Minibinder design against ribosomal-protein-alanine N-acetyltransferase

The binder covers a surface of strands and adjoining loops on ribosomal-protein-alanine N-acetyltransferase from Alphaproteobacteria, where hydrophobic side chains lie among charged and polar ones. All structures and binding outcomes here are computed rather than measured.

Target sequence: MRKSITSLKGYHIEISNLKLNPLLMEIIHQKCFVKYWDEAYFSSLLNNQNYKIFIASDKNLFGFLIIQLAKDFAEVLTLAIDPKKRRLGIAYNLLKEAINWLALNNFSQLTLEVSVNNIPAQKLYQSLKFIEVGKRKNYYNLNGKLIDGLVYYKKI

Starting minibinder, 88 residues: MDKIVEFETKDGKIRIASLKAANKYLGIEGKPQPGKEPFILPFKEEDKIILLAVLGDGRAIAFQEIKAPPEEHPKKLKEIQEEFKKLL

Folding the sequences together gives this model.
């Protein structure tokens, strides 16, 4: 088993499916998204080998990245960081760690979708060499307003 | 504009179309493609998976729609990837 823990300034990033509290994941996700996922849904992901979860924590959990796996394809399902821990670079480090893990495990690609309105996230993905490869009309619904989604791709 | 060619496989129909025709059919707007290498994009919707491959220099799109509920998407994607990769 390859090393799954990376220590950073005042926190660490690790892969942990079995020690996470799905209620804490719901609480963080709710702080980040209007349409957040509930505890039961997070619990279902934690027990499923088709998903890999990267977490950021110090004393407590404050961020996580979930990717869905299918052979050598991977997709980012969600990236959530507690607003009280909005530090420059936490999301970048979670993604970088996932990209490294995917490379070590012979994955060929990582994809994701992001709202056209979420410019900070788009710039983050571009900084990690994702490229825009498509756009889905009316993919997101934000309080009844339909918003296009951009499709980003990274070859691993 | 209406050039969609179909052929059957064991996993359903595969369609080949121009970028414009495929985008219209799928409701997906294409963007500049990475390099000249083909690549495969999986899309998940509530009732299906769509595999889309950009062929050649981006002039042709191969795609396949597989009906499946969300809980079956990872399994179906694993099953159909290999056959779809043979198109590249």
């Amino acid at each position: 088993m390859r090393k799954s823990i990376t220590s950073l300034k005042g926190y660490h990033i690790e892969i942990s499916n079995l020690k996470l509290n799905p209620l804490l994941m719901e609480i963080i996700h709710q702080k980040c998204f209007v349409k957040y996922w509930d505890e039961a849904y997070f619990s279902s992901l934690l027990n499923n080998q088709n998903y890999k979860i990267f977490i950021a924590s110090d004393k407590n959990l404050f961020g996580f990245l979930i990717i869905q796996l299918a052979k050598d394809f991977a997709e980012v399902l969600t990236l959530a960081i507690d607003p009280k821990k909005r530090r420059l670079g936490i999301a970048y480090n979670l993604l970088k760690e996932a990209i490294n893990w995917l490379a070590l495990n012979n994955f060929s690609q990582l994809t994701l979708e992001v709202s056209v309105n979420n410019i900070p996230a788009q710039k983050l993905y571009q900084s990690l060499k994702f490229i825009e490869v498509g756009k889905r009309k009316n993919y997101y619904n934000l309080n009844g307003k339909l918003i296009d989604g951009l499709v980003y791709y990274k070859k691993i | 504009m209406d050039k969609i060619v179909e052929f059957e496989t064991k996993d359903g129909k595969i369609r080949i179309a121009s970028l414009k025709a495929a985008n219209k059919y799928l409701g997906i707007e294409g963007k500049p493609q990475p390099g000249k290498e083909p690549f495969i994009l999986p899309f998940k919707e509530e009732d299906k998976i769509i595999l889309l491959a950009v062929l050649g220099d981006g002039r042709a799109i191969a795609f396949q729609e597989i009906k499946a509920p969300p809980e079956e998407h990872p399994k179906k994607l694993k099953e159909i990837q290999e056959e779809f990769k043979k198109l590249l």

Each trial edits the current lead, meaning the best binder so far, and is compared with it.

1. Ser18→Thr changes a loop residue with no stable target contact, and Gly30→Leu a strand residue that grazes target Val133. With both edits, the binder is predicted to bind far more readily and becomes the current lead. Leu30 only brushes target Val133 and Gly134, while binder Glu82 gains a salt bridge to target Lys71. Replacing a flexible glycine may steady the strand, but neither edit is tested alone.

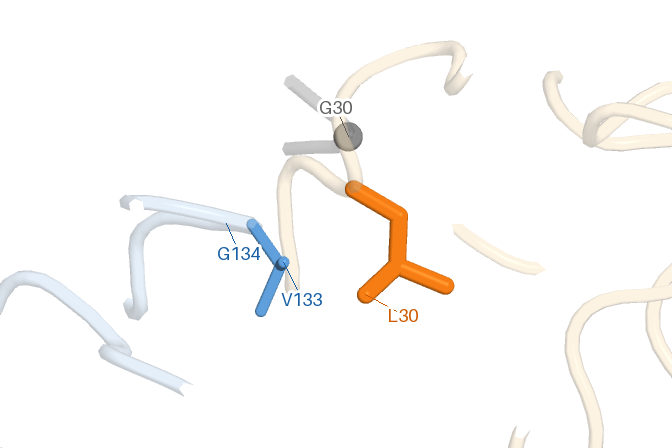
Gly30→Leu beside target Val133 and Gly134, with the old side chain gray, the new one orange and target residues blue. Only one of the repeated predictions is pictured each time, with dashes for its possible hydrogen bonds; the discussion ignores those that don't recur across predictions.

2. Lys31→Arg changes a loop residue salt-bridged to target Glu132. Lys44→Phe replaces a strand residue that hydrogen-bonds to target Gln68 and pairs with target Glu75. The modeled complex suggests that these edits loosen binding. Arg31 keeps the old contacts, whereas Phe44 merely rests against target Glu75, so the lost polar interactions are the likelier cause.

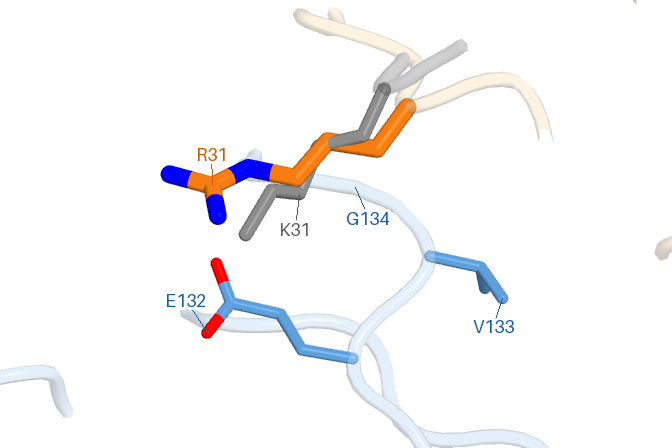
Lys31→Arg with target Glu132, Val133 and Gly134.

3. Glu45→Tyr replaces a strand residue salt-bridged to target Arg136. Gln81→Glu changes a helix residue that touches target Phe73 and hydrogen-bonds to the backbone of target Ala70. Predicted affinity would seem to be much lower. Tyr45 hardly reaches the arginine, and Glu81 sits near the like charge of target Asp72. Both changes plausibly worsen the electrostatic fit.

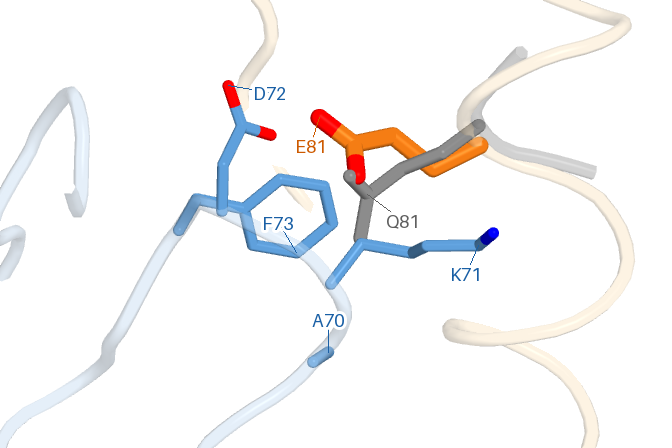
Gln81→Glu with target Ala70, Lys71, Asp72 and Phe73.

4. Glu29→Arg reverses the charge of a strand residue that lies against target Lys135 and Lys137, salt-bridging the former. Gln81→Asn shortens the side chain bonded to target Ala70. In simulations, this variant is predicted to bind far less favorably than the current lead. Arg29 keeps only its backbone hydrogen bond, and Asn81 only its contact with target Phe73. A positive charge probably suits the lysines poorly, and the shorter amide may lack reach.

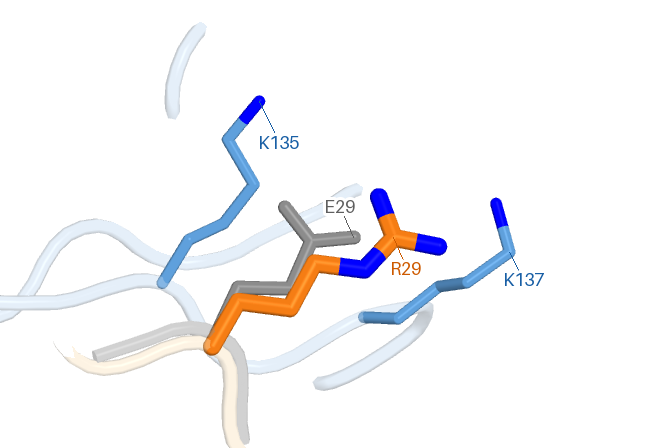
Glu29→Arg with target Lys135 and Lys137.

5. Gln33→Pro alters a loop residue skimming target Ile131 to Val133, Lys44→Ile replaces the partner of target Gln68 and Glu75, and Pro74→Asp changes a helix residue resting on target Asn50 and Gln68. The binder is now expected to bind much less readily. Pro33 packs more closely and Asp74 hydrogen-bonds to the proline's former partners, but Ile44 has no lasting contact. Losing the lysine may outweigh those gains.

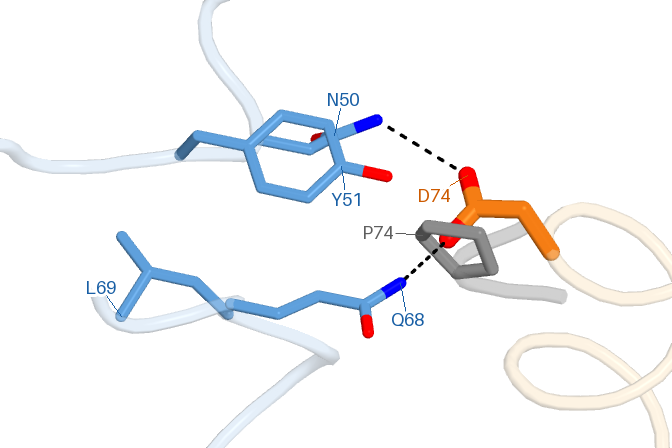
Pro74→Asp with target Asn50, Tyr51, Gln68 and Leu69.

6. Lys44→Ile and Gln81→Glu are combined, replacing the partners of target Glu75 and Ala70, respectively. Modeling suggests that the pair greatly loosens binding. The variant cannot be placed reliably on the target, so its contacts are unknown. Removing a positive charge and adding a negative one near target acids is a possible explanation.

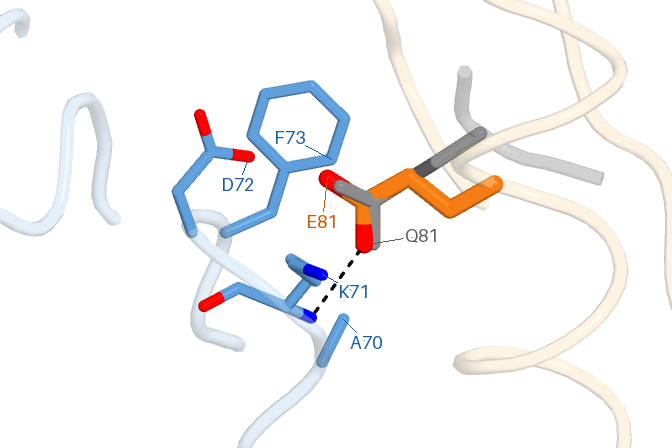
Gln81→Glu with target residues Ala70 to Phe73.

7. Glu29→Gln neutralizes the partner of target Lys135, while Phe39→Tyr and Leu41→Met change strand residues that both lie on target Val133 and Tyr153. These edits would seem to leave predicted affinity lower. Tyr39 keeps its packing, but Gln29 loses the salt bridge and Met41 no longer meets target Tyr153. Either loss could contribute.

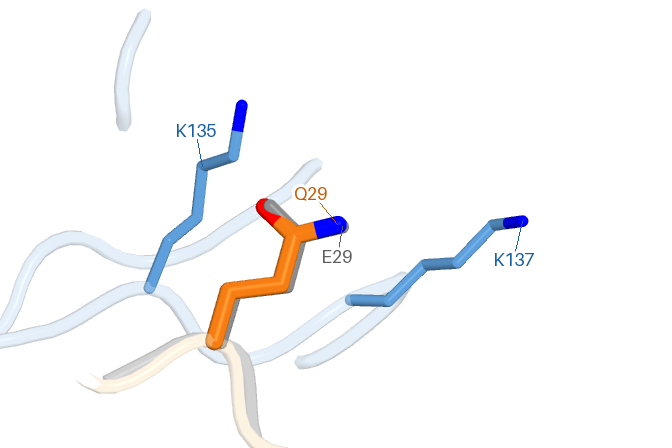
Glu29→Gln with target Lys135 and Lys137.

8. Glu29→Asp, Glu45→Arg and Gln81→Glu alter the partners of target Lys135, Arg136 and Ala70, respectively. The simulated variant is expected to bind far less favorably than the current lead. Asp29 loses its salt bridge, and Arg45 faces the like-charged target Arg136. Glu81 hydrogen-bonds to the target loop's backbone but lies near target Asp72. Charge mismatch probably outweighs the new bonds.

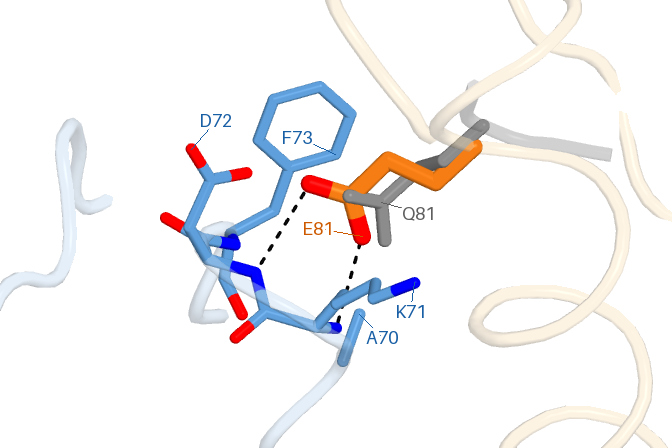
Gln81→Glu beside target Ala70, Lys71, Asp72 and Phe73.

9. Glu45→Ile replaces the partner of target Arg136. In the binder's helix, Leu77→Met changes a contact with target Ala70, and Lys85→His a residue that pairs with target Asp72 and touches target Phe73. So edited, the binder is predicted to bind much less readily. Met77 preserves its contact, but neither Ile45 nor His85 forms a salt bridge, which likely explains the drop.

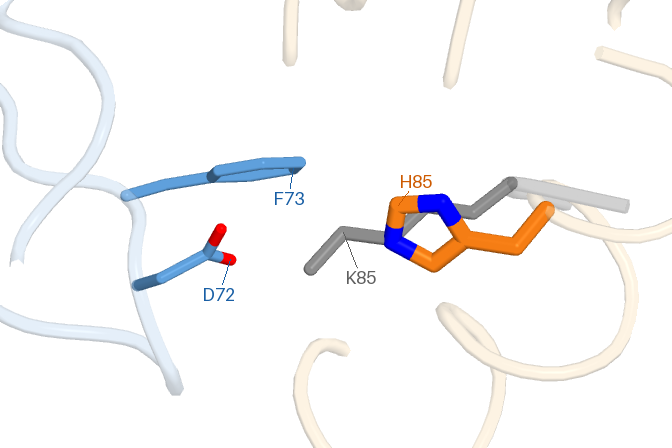
Lys85→His with target Asp72 and Phe73.

10. Leu41→Phe enlarges a residue lying on target Val133 and Tyr153, and Lys44→Arg changes the partner of target Gln68 and Glu75. The modeled complex suggests looser binding. Arg44 retains the hydrogen bond and salt bridge, while Phe41 trades target Tyr153 for target Thr111. The ring may fit less well than leucine, although a cost from arginine cannot be excluded.

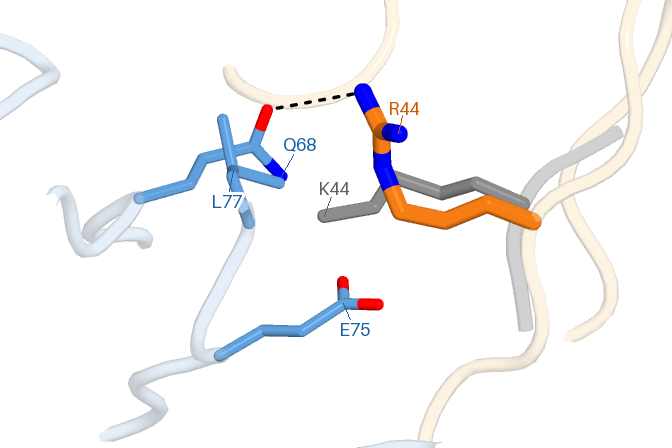
Lys44→Arg with target Gln68, Glu75 and Leu77.

11. Ile40→Pro changes a strand residue that touches target Phe73 and bonds through its backbone to target Gln109. Phe43→Glu replaces a ring lying against target Arg136 and Val151. Computed affinity appears far lower, and no dependable bound arrangement emerges. Proline lacks a backbone NH and may disrupt the strand, while glutamate would give up the ring's hydrophobic packing.

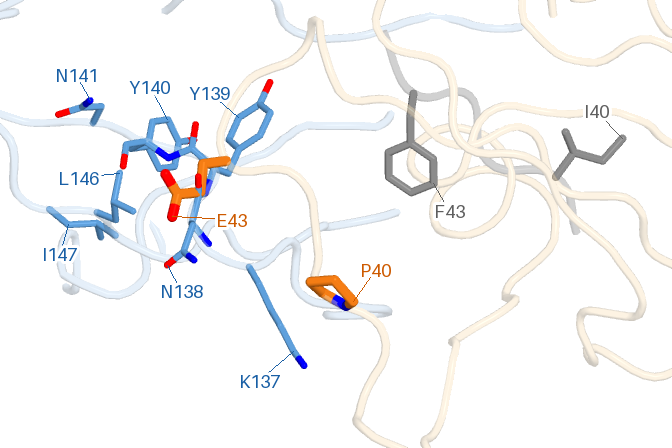
Ile40→Pro and Phe43→Glu, laid onto the earlier design's pose, with target Lys137 to Asn141, Leu146 and Ile147.

12. Gly27→Glu changes a loop residue grazing target Lys135 to Lys137, and Pro42→Ile a strand residue in faint contact with target Phe73, Gln109 and Thr111. In simulations, the variant is predicted to bind much less favorably. Ile42 settles against target Phe73, but the binder shifts and its helix loses packing with target Gln68 and Ala70. The original glycine or proline may support a backbone shape that seats the binder.

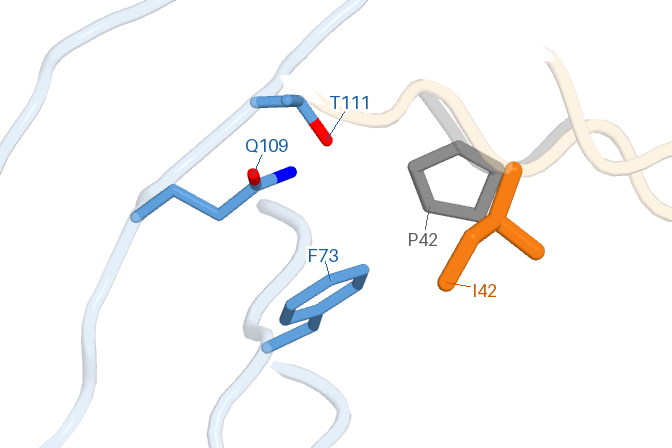
Pro42→Ile with target Phe73, Gln109 and Thr111.

13. Leu30→Trp and Pro42→Asn change residues lightly touching the target around Val133 and Phe73, respectively, and Gln81→Phe replaces the amide bonded to target Ala70. The binder is now expected to bind far less readily. Both new rings find target contacts, yet binder Leu41, Pro74 and Lys78 each lose some packing. Added bulk or the loss of proline may disturb the wider fit.

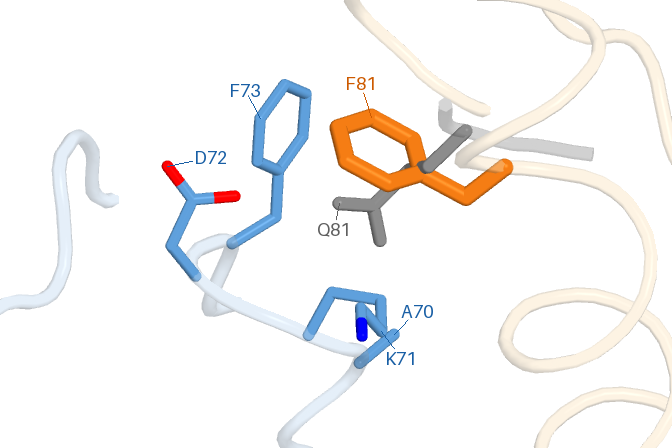
Gln81→Phe with target Ala70, Lys71, Asp72 and Phe73.

14. Asp11→Asn and Gln64→Lys change residues without stable target contacts, and Ile40→Tyr changes the strand residue beside target Phe73 and Gln109. The modeled complex suggests tighter binding, and this variant becomes the current lead. Tyr40 keeps the backbone hydrogen bond and packs against both partners. Binder Leu51 also reaches target Phe73, though binder Gln81 loses its bond to target Ala70. Broader packing may explain the gain, but the other edits could contribute.

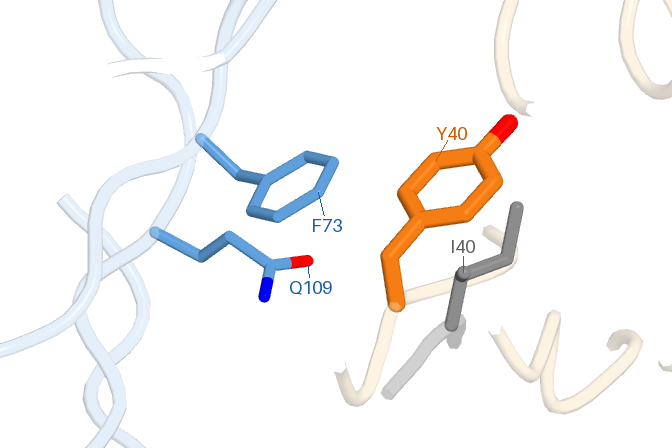
Ile40→Tyr with target Phe73 and Gln109.

15. Gln33→Asp changes a loop residue now resting on target Val133, and Leu51→Asp a strand residue against target Phe73. It would seem that predicted affinity ends up much lower. Asp33 only skims target Ile131 and Tyr153, and Asp51 makes no persistent contact. Short, charged side chains are probably poor partners for these hydrophobic spots.

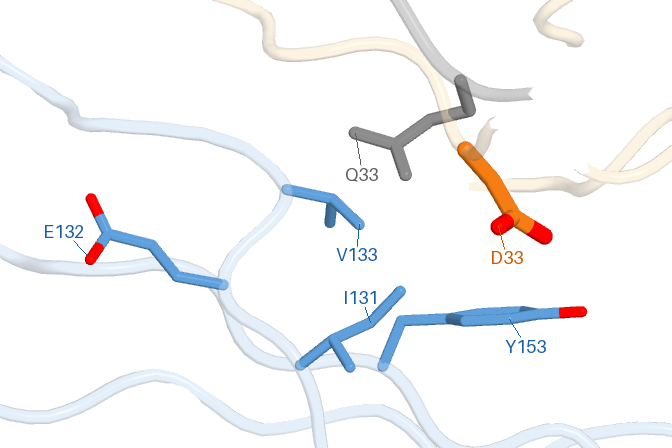
Gln33→Asp with target Ile131, Glu132, Val133 and Tyr153.

16. Ile28→Thr alters a strand residue against target Arg136, and Phe39→Tyr adds a hydroxyl to the ring on target Val133 and Tyr153. In simulations, the variant is predicted to bind more favorably, and it becomes the current lead. Thr28 keeps its contact, while Tyr39 retains only target Tyr153. Binder Gly27 gains a backbone hydrogen bond with target Lys137, although binder Glu29 loses its salt bridge to target Lys135. Extended backbone pairing may help. Tyr39 also appears in the unfavorable trial 7, so its own effect is unresolved.

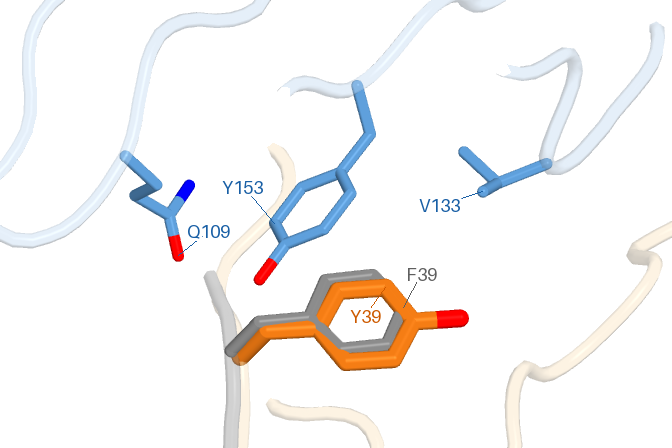
Phe39→Tyr with target Gln109, Val133 and Tyr153.

17. Leu51→Ile reshapes a side chain touching target Phe73. Lys85→Met removes a charge paired with target Asp72 but also close to target Lys71. With these edits, the binder is predicted to bind less readily. Ile51 loses its contact and Met85 only grazes target Lys71, so relieving the repulsion apparently does not repay the lost packing and salt bridge.

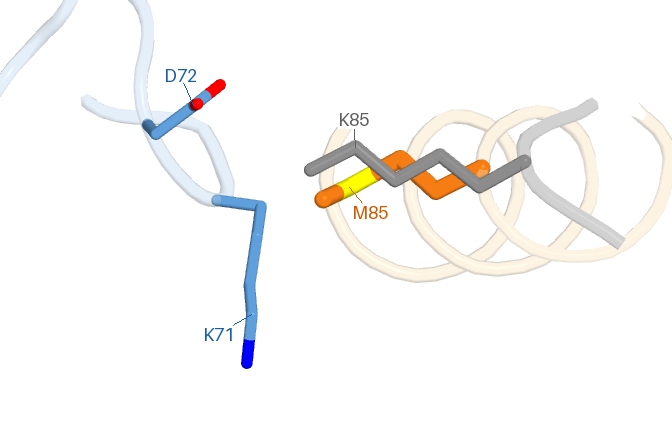
Lys85→Met with target Lys71 and Asp72.

18. Lys44→Ile replaces the partner of target Gln68 and Glu75, and Pro74→Glu changes the residue on target Asn50 and Gln68. The modeled complex suggests much looser binding. Glu74 keeps the packing and adds a hydrogen bond to target Asn50. Ile44 retains a backbone bond to target Tyr139 but lacks the lysine's polar side-chain contacts, which is the likelier cost.

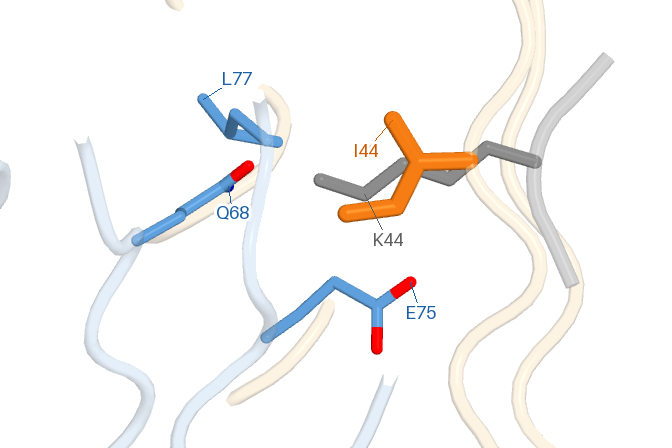
Lys44→Ile with target Gln68, Glu75 and Leu77.

The best design overall comes from trial 16 and is predicted to bind far better than the start, with a confidently modeled interface. It carries Asp11→Asn, Ser18→Thr, Ile28→Thr, Gly30→Leu, Phe39→Tyr, Ile40→Tyr and Gln64→Lys.

Final sequence: MDKIVEFETKNGKIRIATLKAANKYLGTELKPQPGKEPYYLPFKEEDKIILLAVLGDGRAIAFKEIKAPPEEHPKKLKEIQEEFKKLL

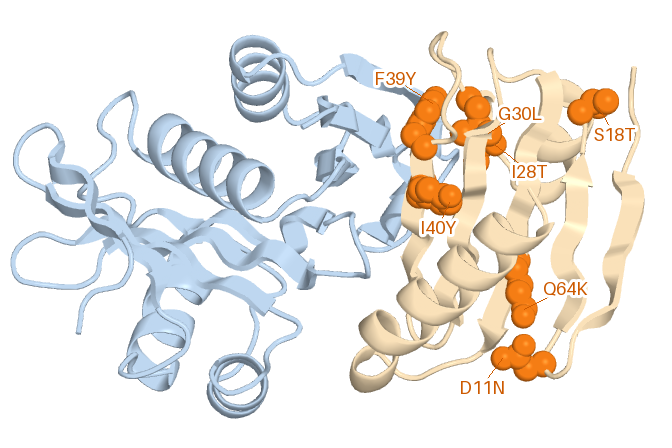
The final complex, with the target pale blue, the binder pale orange and side chains that differ from the start as orange spheres.

The predictions favor a binder whose backbone at Gly27, Glu29 and Lys31 pairs with target Lys137, Lys135 and Val133. They also favor aromatic or aliphatic cover for the hydrophobic patches: binder Tyr40, Pro42 and Leu51 on target Phe73, and binder Tyr39, Leu41 and Phe43 on target Tyr153, Val133 and Val151, respectively.

Around that packing, they favor complementary charges: binder Lys44 for target Glu75, binder Glu45 for target Arg136, binder Lys85 for target Asp72, and binder Glu29 near target Lys135 and Lys137. Neutral glutamine is preferred at binder position 81. Because edits come in groups, these preferences are inferences, but the predictions argue against removing the salt-bridging side chains, placing like charges together, putting acids on hydrophobic patches, or adding or removing proline in the binder strand at positions 40 and 42.